# A minibinder on the ribonuclease P protein

The surface covered by this 83-residue minibinder lay where a helix meets the β-sheet of a gammaproteobacterial ribonuclease P protein component. Aromatic and aliphatic side chains formed its floor, and mostly basic ones lined its rim. All structures and binding effects described here were computed, not measured.

Target sequence: MGGFSFPTRYRLTKAKDYKPVFDKSLRSSDAYLTVLAHKKKEGETRLGLAISKKNVRHAAERNRIKRQIRESFRLNRSTLRNLDIVVMARKAASRADRKTLRTSIEKHWDILKRRCDSHWCSSSKSTAT

Starting binder: NSPYFNPREYLEYAFMMLEEAVDEGDYELAKEFLKEIRDSLRERGYTKAAREIERLLNERGGNPDWPYVLSKREDLIEIALRE

The predicted pose of the binder on its target:
């Protein structure tokens, strides 16, 4: 997508870039979303989104959820440093109203920030749990 | 077979990304995801599961039947769990 709201430089667009996120990630999950994040040495924080038809049947609802997550990411990206992030919607996300979904994703951003500010991000890989 | 790698969890997440590419009609990206899944499983010692993915990639003259591929997620998970 070359659109104004979500430039390519902030997107995970290549299959190979997902491997570290799936292999070596901080995981945060609630009833609505699962968020995986991989800390890099350097580079722009990027976002990948996945919403299965199994979890959210209607395309319009999948697009609505994606837009809300992208907007929240855009507003919080500057505080999420050097991360490759994958956000996956769970089944309950399809019935979450806008406020509920925003609250969920913002809690996940806060968890990622805390874990990056904790000794886990600043010390060693063995402190991740 | 690393104690920190969970093949069920990995395949669940990876297949969600594969499905997203298929739903958007980006079949080149879908192929790249399927290849990456194969390679990641192979690197971690899940050679039977990786071989099944190789078969899916090469069937139909290298033009996968994407609904069928997506339907194989649970079968692949079961193969990997037995390895």
């Amino acid at each position: 997508m070359g659109g104004f709201s979500f430039p390519t430089r902030y997107r995970l667009t290549k299959a190979k870039d997902y491997k570290p996120v799936f292999d070596k990630s901080l995981r945060s999950s609630d009833a609505y979303l699962t968020v995986l994040a991989h800390k890099k040495k350097e580079g722009e924080t990027r976002l990948g989104l996945a919403i299965s038809k199994k979890n959210v049947r209607h395309a319009a609802e999948r697009n609505r959820i994606k837009r809300q997550i992208r907007e929240s990411f855009r507003l919080n990206r500057s505080t999420l440093r050097n991360l490759d992030i994958v956000v996956m919607a769970r089944k309950a996300a399809s019935r979450a109203d806008r406020k509920t979904l925003r609250t969920s994703i913002e809690k996940h951003w806060d968890i990622l920030k805390r874990r990056c500010d904790s000794h886990w991000c600043s010390s060693s890989k063995s402190t991740a749990t | 077979n690393s104690p920190y790698f969970n093949p069920r969890e990995y395949l669940e997440y990876a297949f969600m990304m594969l499905e997203e590419a298929v739903d958007e009609g980006d079949y080149e990206l879908a192929k790249e995801f399927l290849k990456e899944i194969r390679d990641s499983l192979r690197e971690r010692g899940y050679t039977k599961a990786a071989r099944e993915i190789e078969r899916l990639l090469n069937e139909r003259g290298g033009n996968p039947d994407w609904p069928y591929v997506l339907s194989k997620r649970e079968d692949l998970i079961e193969i990997a769990l037995r390895e």

The binder's first helix laid Tyr10, Tyr13, Met16 and Met17 across a patch including target Phe22, Ala50 and Met88. Its second helix ran beside the target helix bearing Ala15, Tyr18 and Lys19.

## The two helices against the floor and rim

The first round combined Ala14Ile and Glu20Asp in the first helix, where Ala14 grazed target Phe22 and Glu20 paired with target Lys66. The variant was predicted to bind about as favorably as the starting design, which remained the lead. Ile14 rested on Phe22 and Asp20 kept the salt bridge, so the extra nonpolar contact brought no evident net benefit.

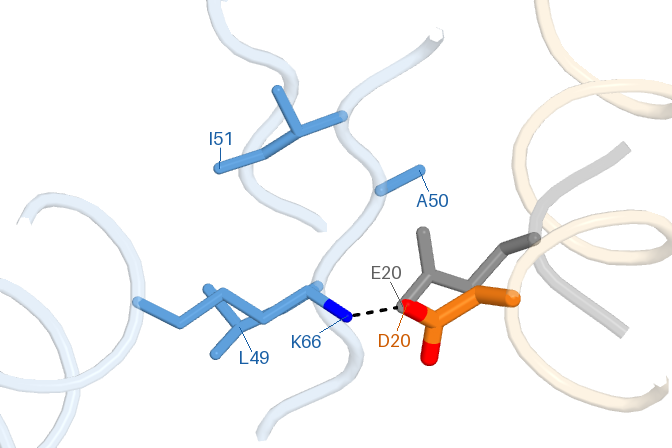
Glu20Asp near target Ile51 and Lys66, with the old side chain gray, the new one orange and target residues blue. Each close-up shows one of several predicted models, with close polar atoms joined by dashes; some don't hold up in repeat predictions, and the text doesn't count them.

Ser40His enlarged a second-helix residue that brushed target Lys19. It was likely a wash and was not kept. Histidine reached target Lys19 and Asp23, but contact with such polar rim residues may be worth little.

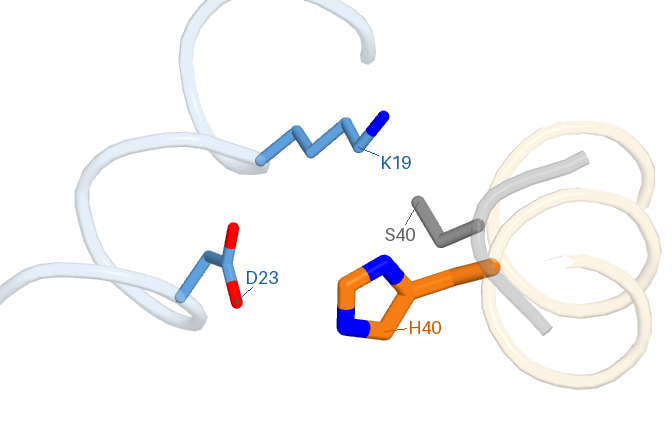
Ser40His beside target Lys19 and Asp23.

Met16Ser, joined by Glu20Asp, shortened a residue lying on target Ala50 and Met88 and the acid paired with target Lys66. Predicted affinity rose, and this became the current lead. Ser16 touched only Ala50, Asp20 retained its bridge, and binder Glu12 gained one to target Lys54. Since Glu20Asp had brought no gain alongside Ala14Ile, serine may have let the helix settle differently, though it was never tested alone.

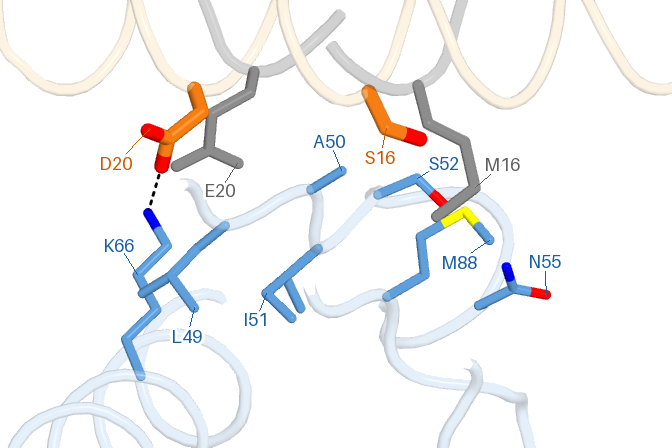
Met16Ser and Glu20Asp among target Ala50, Lys66 and Met88.

Asp23Thr removed a first-helix acid then paired with target Arg62. Its modelled effect was to reduce binding greatly, and it was discarded. Threonine found no stable partner and the binder shifted, suggesting that the aspartate had anchored this end of the helix.

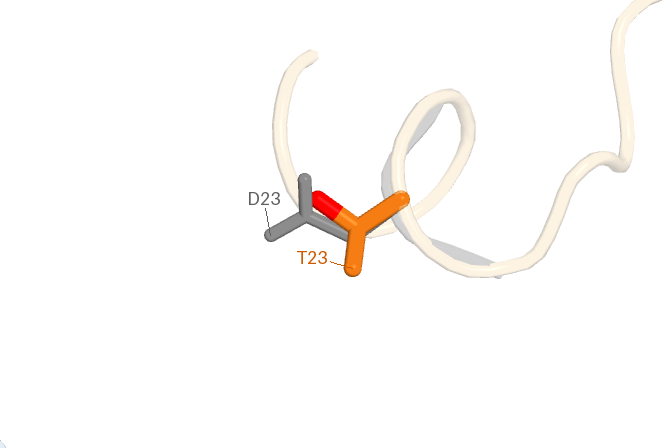
Binder Asp23Thr, with the old binder overlaid on the new pose.

Ser16Glu and Asp20Thr revisited the residues facing target Ala50 and Lys66, respectively. The prediction flagged a possible large gain in affinity, and the pair entered the current lead. Glu16 touched target Met88, hydrogen-bonded to Ser52 and Asn55, and paired with Lys54. Thr20 lay on target Ala50 and hydrogen-bonded to the Ile51 backbone. Together they probably supplied polar partners for this target loop while covering the floor beside it.

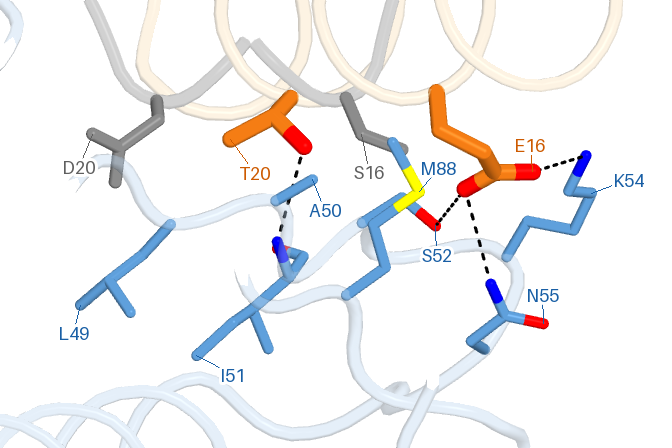
Ser16Glu and Asp20Thr with target Ala50, Ile51, Ser52, Lys54, Asn55 and Met88.

## The aromatic patch and its charged borders

Tyr10Ser and Glu43Lys replaced a ring resting on target Phe22 and a second-helix acid paired with target Lys19. The variant was predicted to bind less favorably than the current lead and was dropped. Ser10 only skimmed target Phe22 and Asp23, and Lys43 made no lasting contact. Either lost burial or the reversed charge could have been responsible.

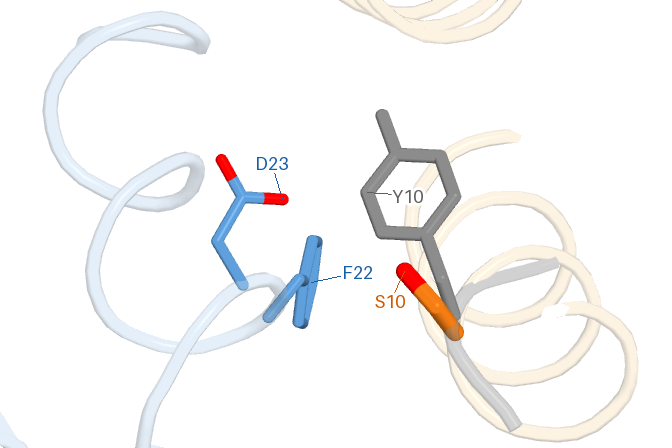
Tyr10Ser beside target Phe22 and Asp23.

Glu9Lys reversed a first-helix charge paired with target Arg27. It was predicted to be a wash, and Glu9 stayed. Lys9 sat near the arginine without evident penalty, perhaps because water screened the charges.

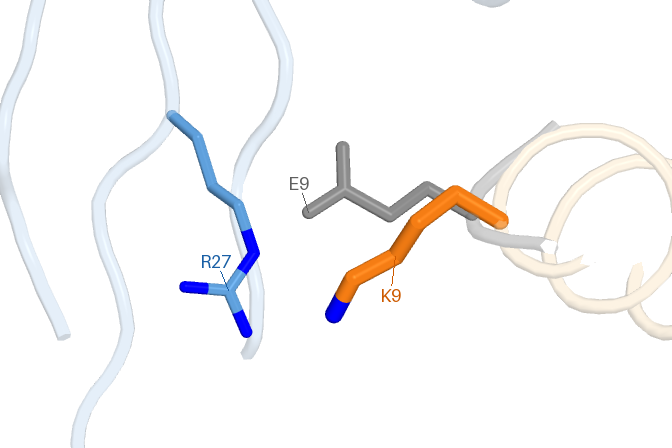
Glu9Lys next to target Arg27.

Glu19Val removed a first-helix acid that touched target Ser52 and paired with Lys54, while Arg73Ile removed a fourth-helix positive charge near that lysine. Computed affinity fell sharply, and neither was kept. Val19 retained only Ser52, and Ile73 had no steady partner. Binder Glu16 also lost its bridge to Lys54, although binder Glu74 gained one. Disturbing this charge network may have caused the loss.

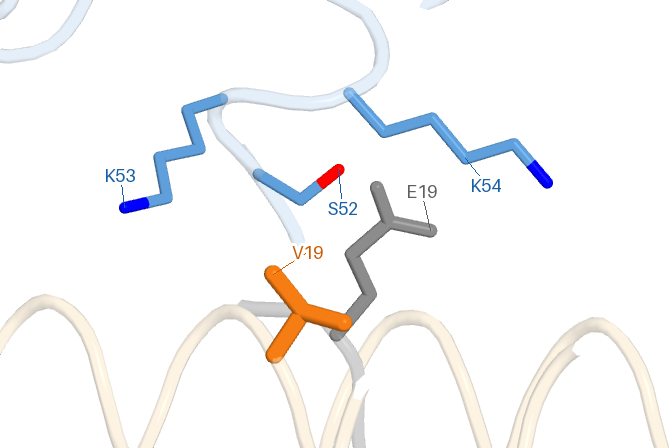
Glu19Val beside target Ser52, Lys53 and Lys54.

Tyr10His and Met17Glu changed two residues on target Phe22, of which Met17 also touched target Tyr18, Leu49 and Ala50. Their predicted effect was to reduce binding severely, and the lead stood. The binder could not be placed reliably, leaving its contacts unknown. Burying a carboxylate in the nonpolar floor was a plausible cause, though histidine may have contributed.

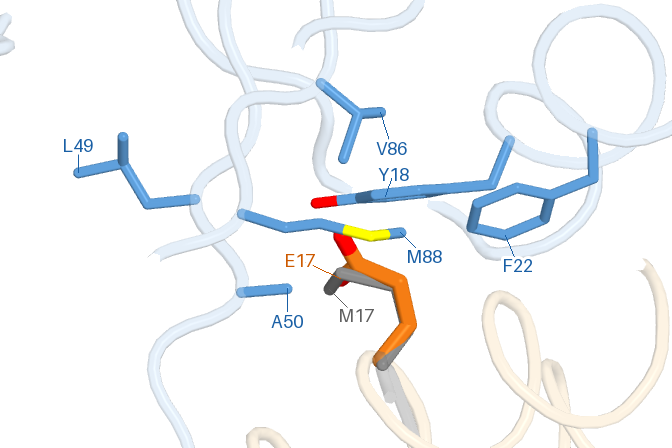
Met17Glu with target Tyr18, Phe22, Leu49 and Ala50.

Arg73Val alone replaced the arginine near target Lys54. The models flagged a possible large affinity loss, so arginine remained. Valine made no persistent contact, the binder moved, and its Glu16 again lost the bridge to Lys54. Arginine's own contacts did not explain its value; it may have supported the binder's fold or orientation.

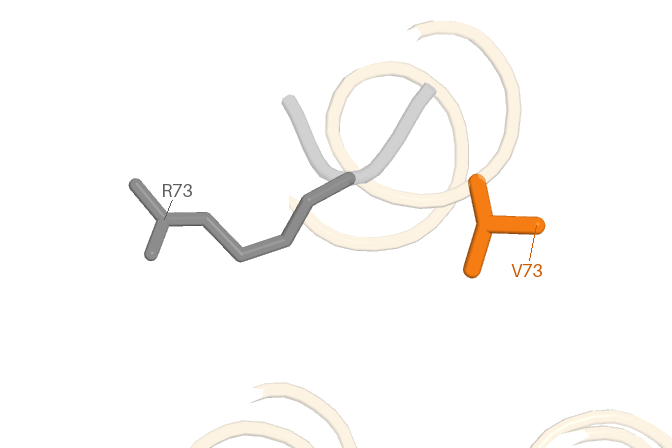
Arg73Val, with the old binder overlaid on the new pose.

Phe5Lys altered a loop residue grazing target Asp23, and Phe33Tyr a second-helix ring on target Ala15 and Tyr18. The variant was predicted to bind far less favorably and was set aside. Lys5 held no contact, whereas Tyr33 kept its packing and added a hydrogen bond to Tyr18. That bond may not have repaid the cost of burying a hydroxyl, or the loop may have needed its ring.

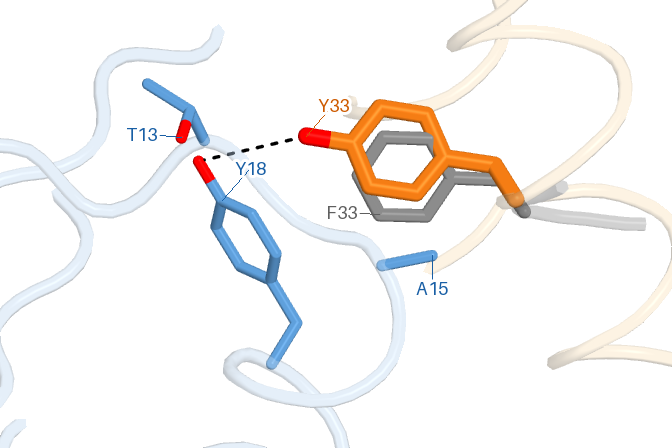
Phe33Tyr near target Thr13, Ala15 and Tyr18.

Thr20Glu replaced the residue meeting target Ala50 and the Ile51 backbone, and Glu43Leu the partner of target Lys19. The pair was likely a major setback and was not retained. Glu20 touched Ala50 but exchanged the backbone bond for a bridge to target Lys66, Leu43 lacked a partner, and binder Glu19 lost target Lys54. The new bridge apparently could not offset these losses.

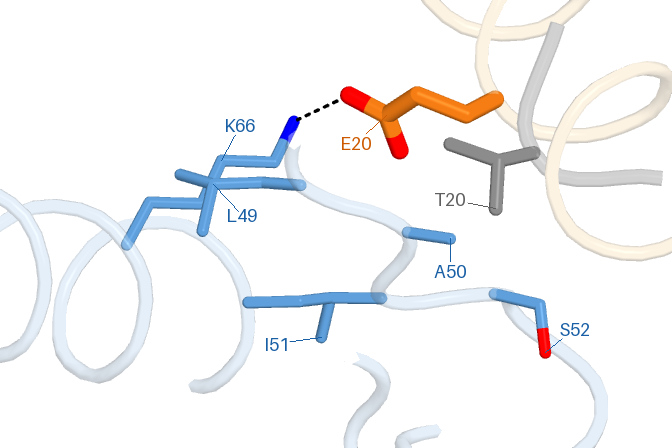
Thr20Glu with target Ala50, Ile51 and Lys66.

Tyr10Leu exchanged the ring on target Phe22 for a branched aliphatic side chain. Predicted affinity rose, making this the current lead. Leucine still lay on Phe22, and the binder's amino-terminal loop gained contacts: Tyr4 touched target Asp23, while Phe5 met Phe22 and formed a backbone-to-backbone hydrogen bond with that aspartate. Binder Tyr13 and Met17 lost some packing, but a smaller, still hydrophobic residue may have made room for the loop.

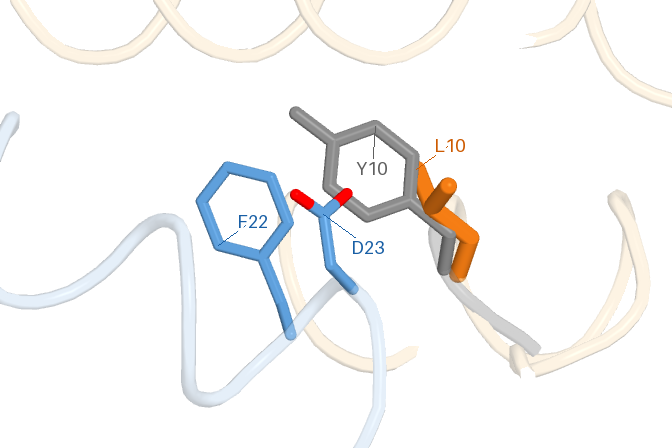
Tyr10Leu beside target Phe22 and Asp23.

## The flanks of the interface

Leu10Gly removed a side chain covering target Phe22, and Glu24Tyr replaced a first-helix acid paired with target Lys66. Their computed effect was to reduce binding greatly, and both were rejected. Tyr24 lay against Lys66 and hydrogen-bonded to it, but Gly10 had no stable contact and the binder's loop lost packing. The uncovered ring, glycine's flexibility or the missing charge could each have mattered.

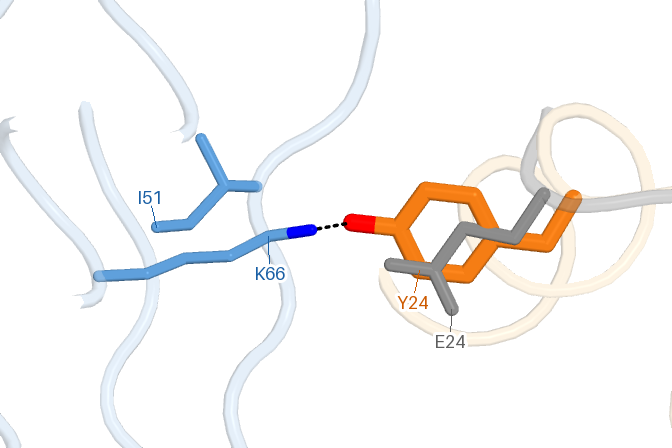
Glu24Tyr near target Ile51 and Lys66.

Asp23Arg reversed the binder acid that now touched target Lys53 and hydrogen-bonded to its backbone. The prediction flagged a possible affinity loss, so aspartate stayed. Arg23 lay against target Arg62, probably with some repulsion, and binder Glu19 lost its bridge to target Lys54.

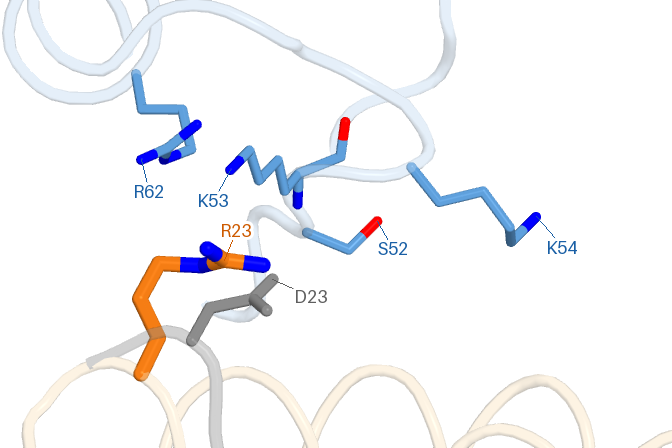
Binder Asp23Arg near target Lys53, Lys54 and Arg62.

Asn1Pro changed the terminal residue, whose backbone bonded to target His119, and Glu36Met a second-helix residue on target Ala15, Lys16 and Lys19. The variant was predicted to bind less favorably and was not adopted. Pro1 lost its contact, while Met36 traded Lys16 for target Phe22. The missing bond or the loss of an acid among lysines may have been the cause.

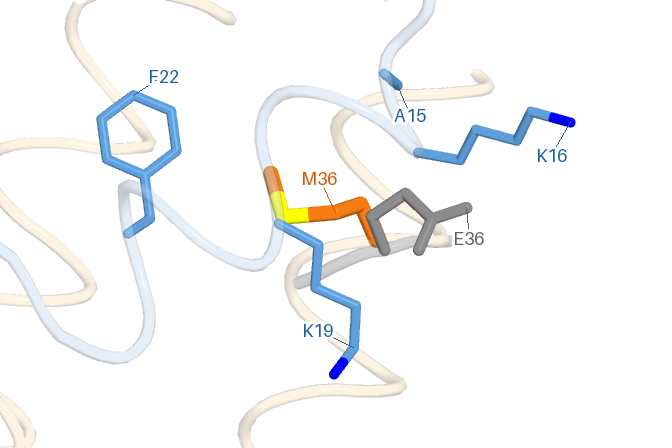
Glu36Met among target Ala15, Lys16, Lys19 and Phe22.

## The interface as a whole

The best design was the lead established by Tyr10Leu. It carried Tyr10Leu, Met16Glu and Glu20Thr relative to the start and was predicted to bind far better, with a confidently modelled interface.

Final binder: NSPYFNPRELLEYAFEMLETAVDEGDYELAKEFLKEIRDSLRERGYTKAAREIERLLNERGGNPDWPYVLSKREDLIEIALRE

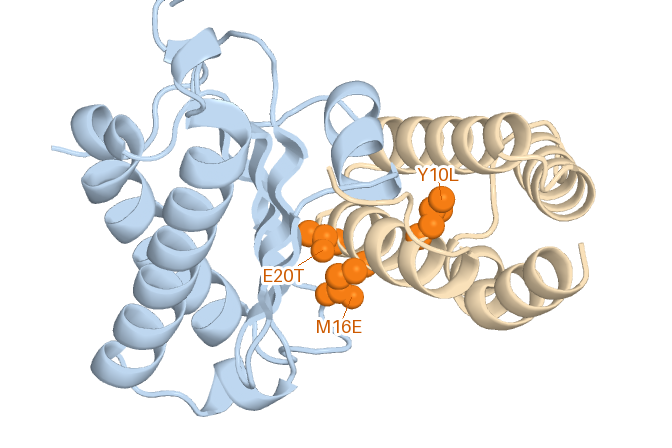
The final complex, with the target pale blue, the binder pale orange and side chains differing from the start as orange spheres.

The predictions favored a nonpolar center with well-placed polar neighbors. Binder Leu10, Tyr13, Met17 and Phe33 covered the floor, joined by Phe5 from the loop, and leucine suited position 10 better than tyrosine. Along the target loop from Ile51 to Asn55, the preferred combination was a long acid at binder position 16 with a short hydroxyl-bearing residue at 20. Aspartate at 23 and arginine at 73 each outperformed their single replacements, while support for acids at 19, 24, 36 and 43 came only from paired changes.

The models disfavored variants that placed charge at 5 or 17, cut position 10 back to serine or glycine, or put a branched hydrophobic residue at 73. They were indifferent to the replacements tried at 9 and 40, suggesting that neither a salt bridge nor an added contact on the rim was valuable in itself.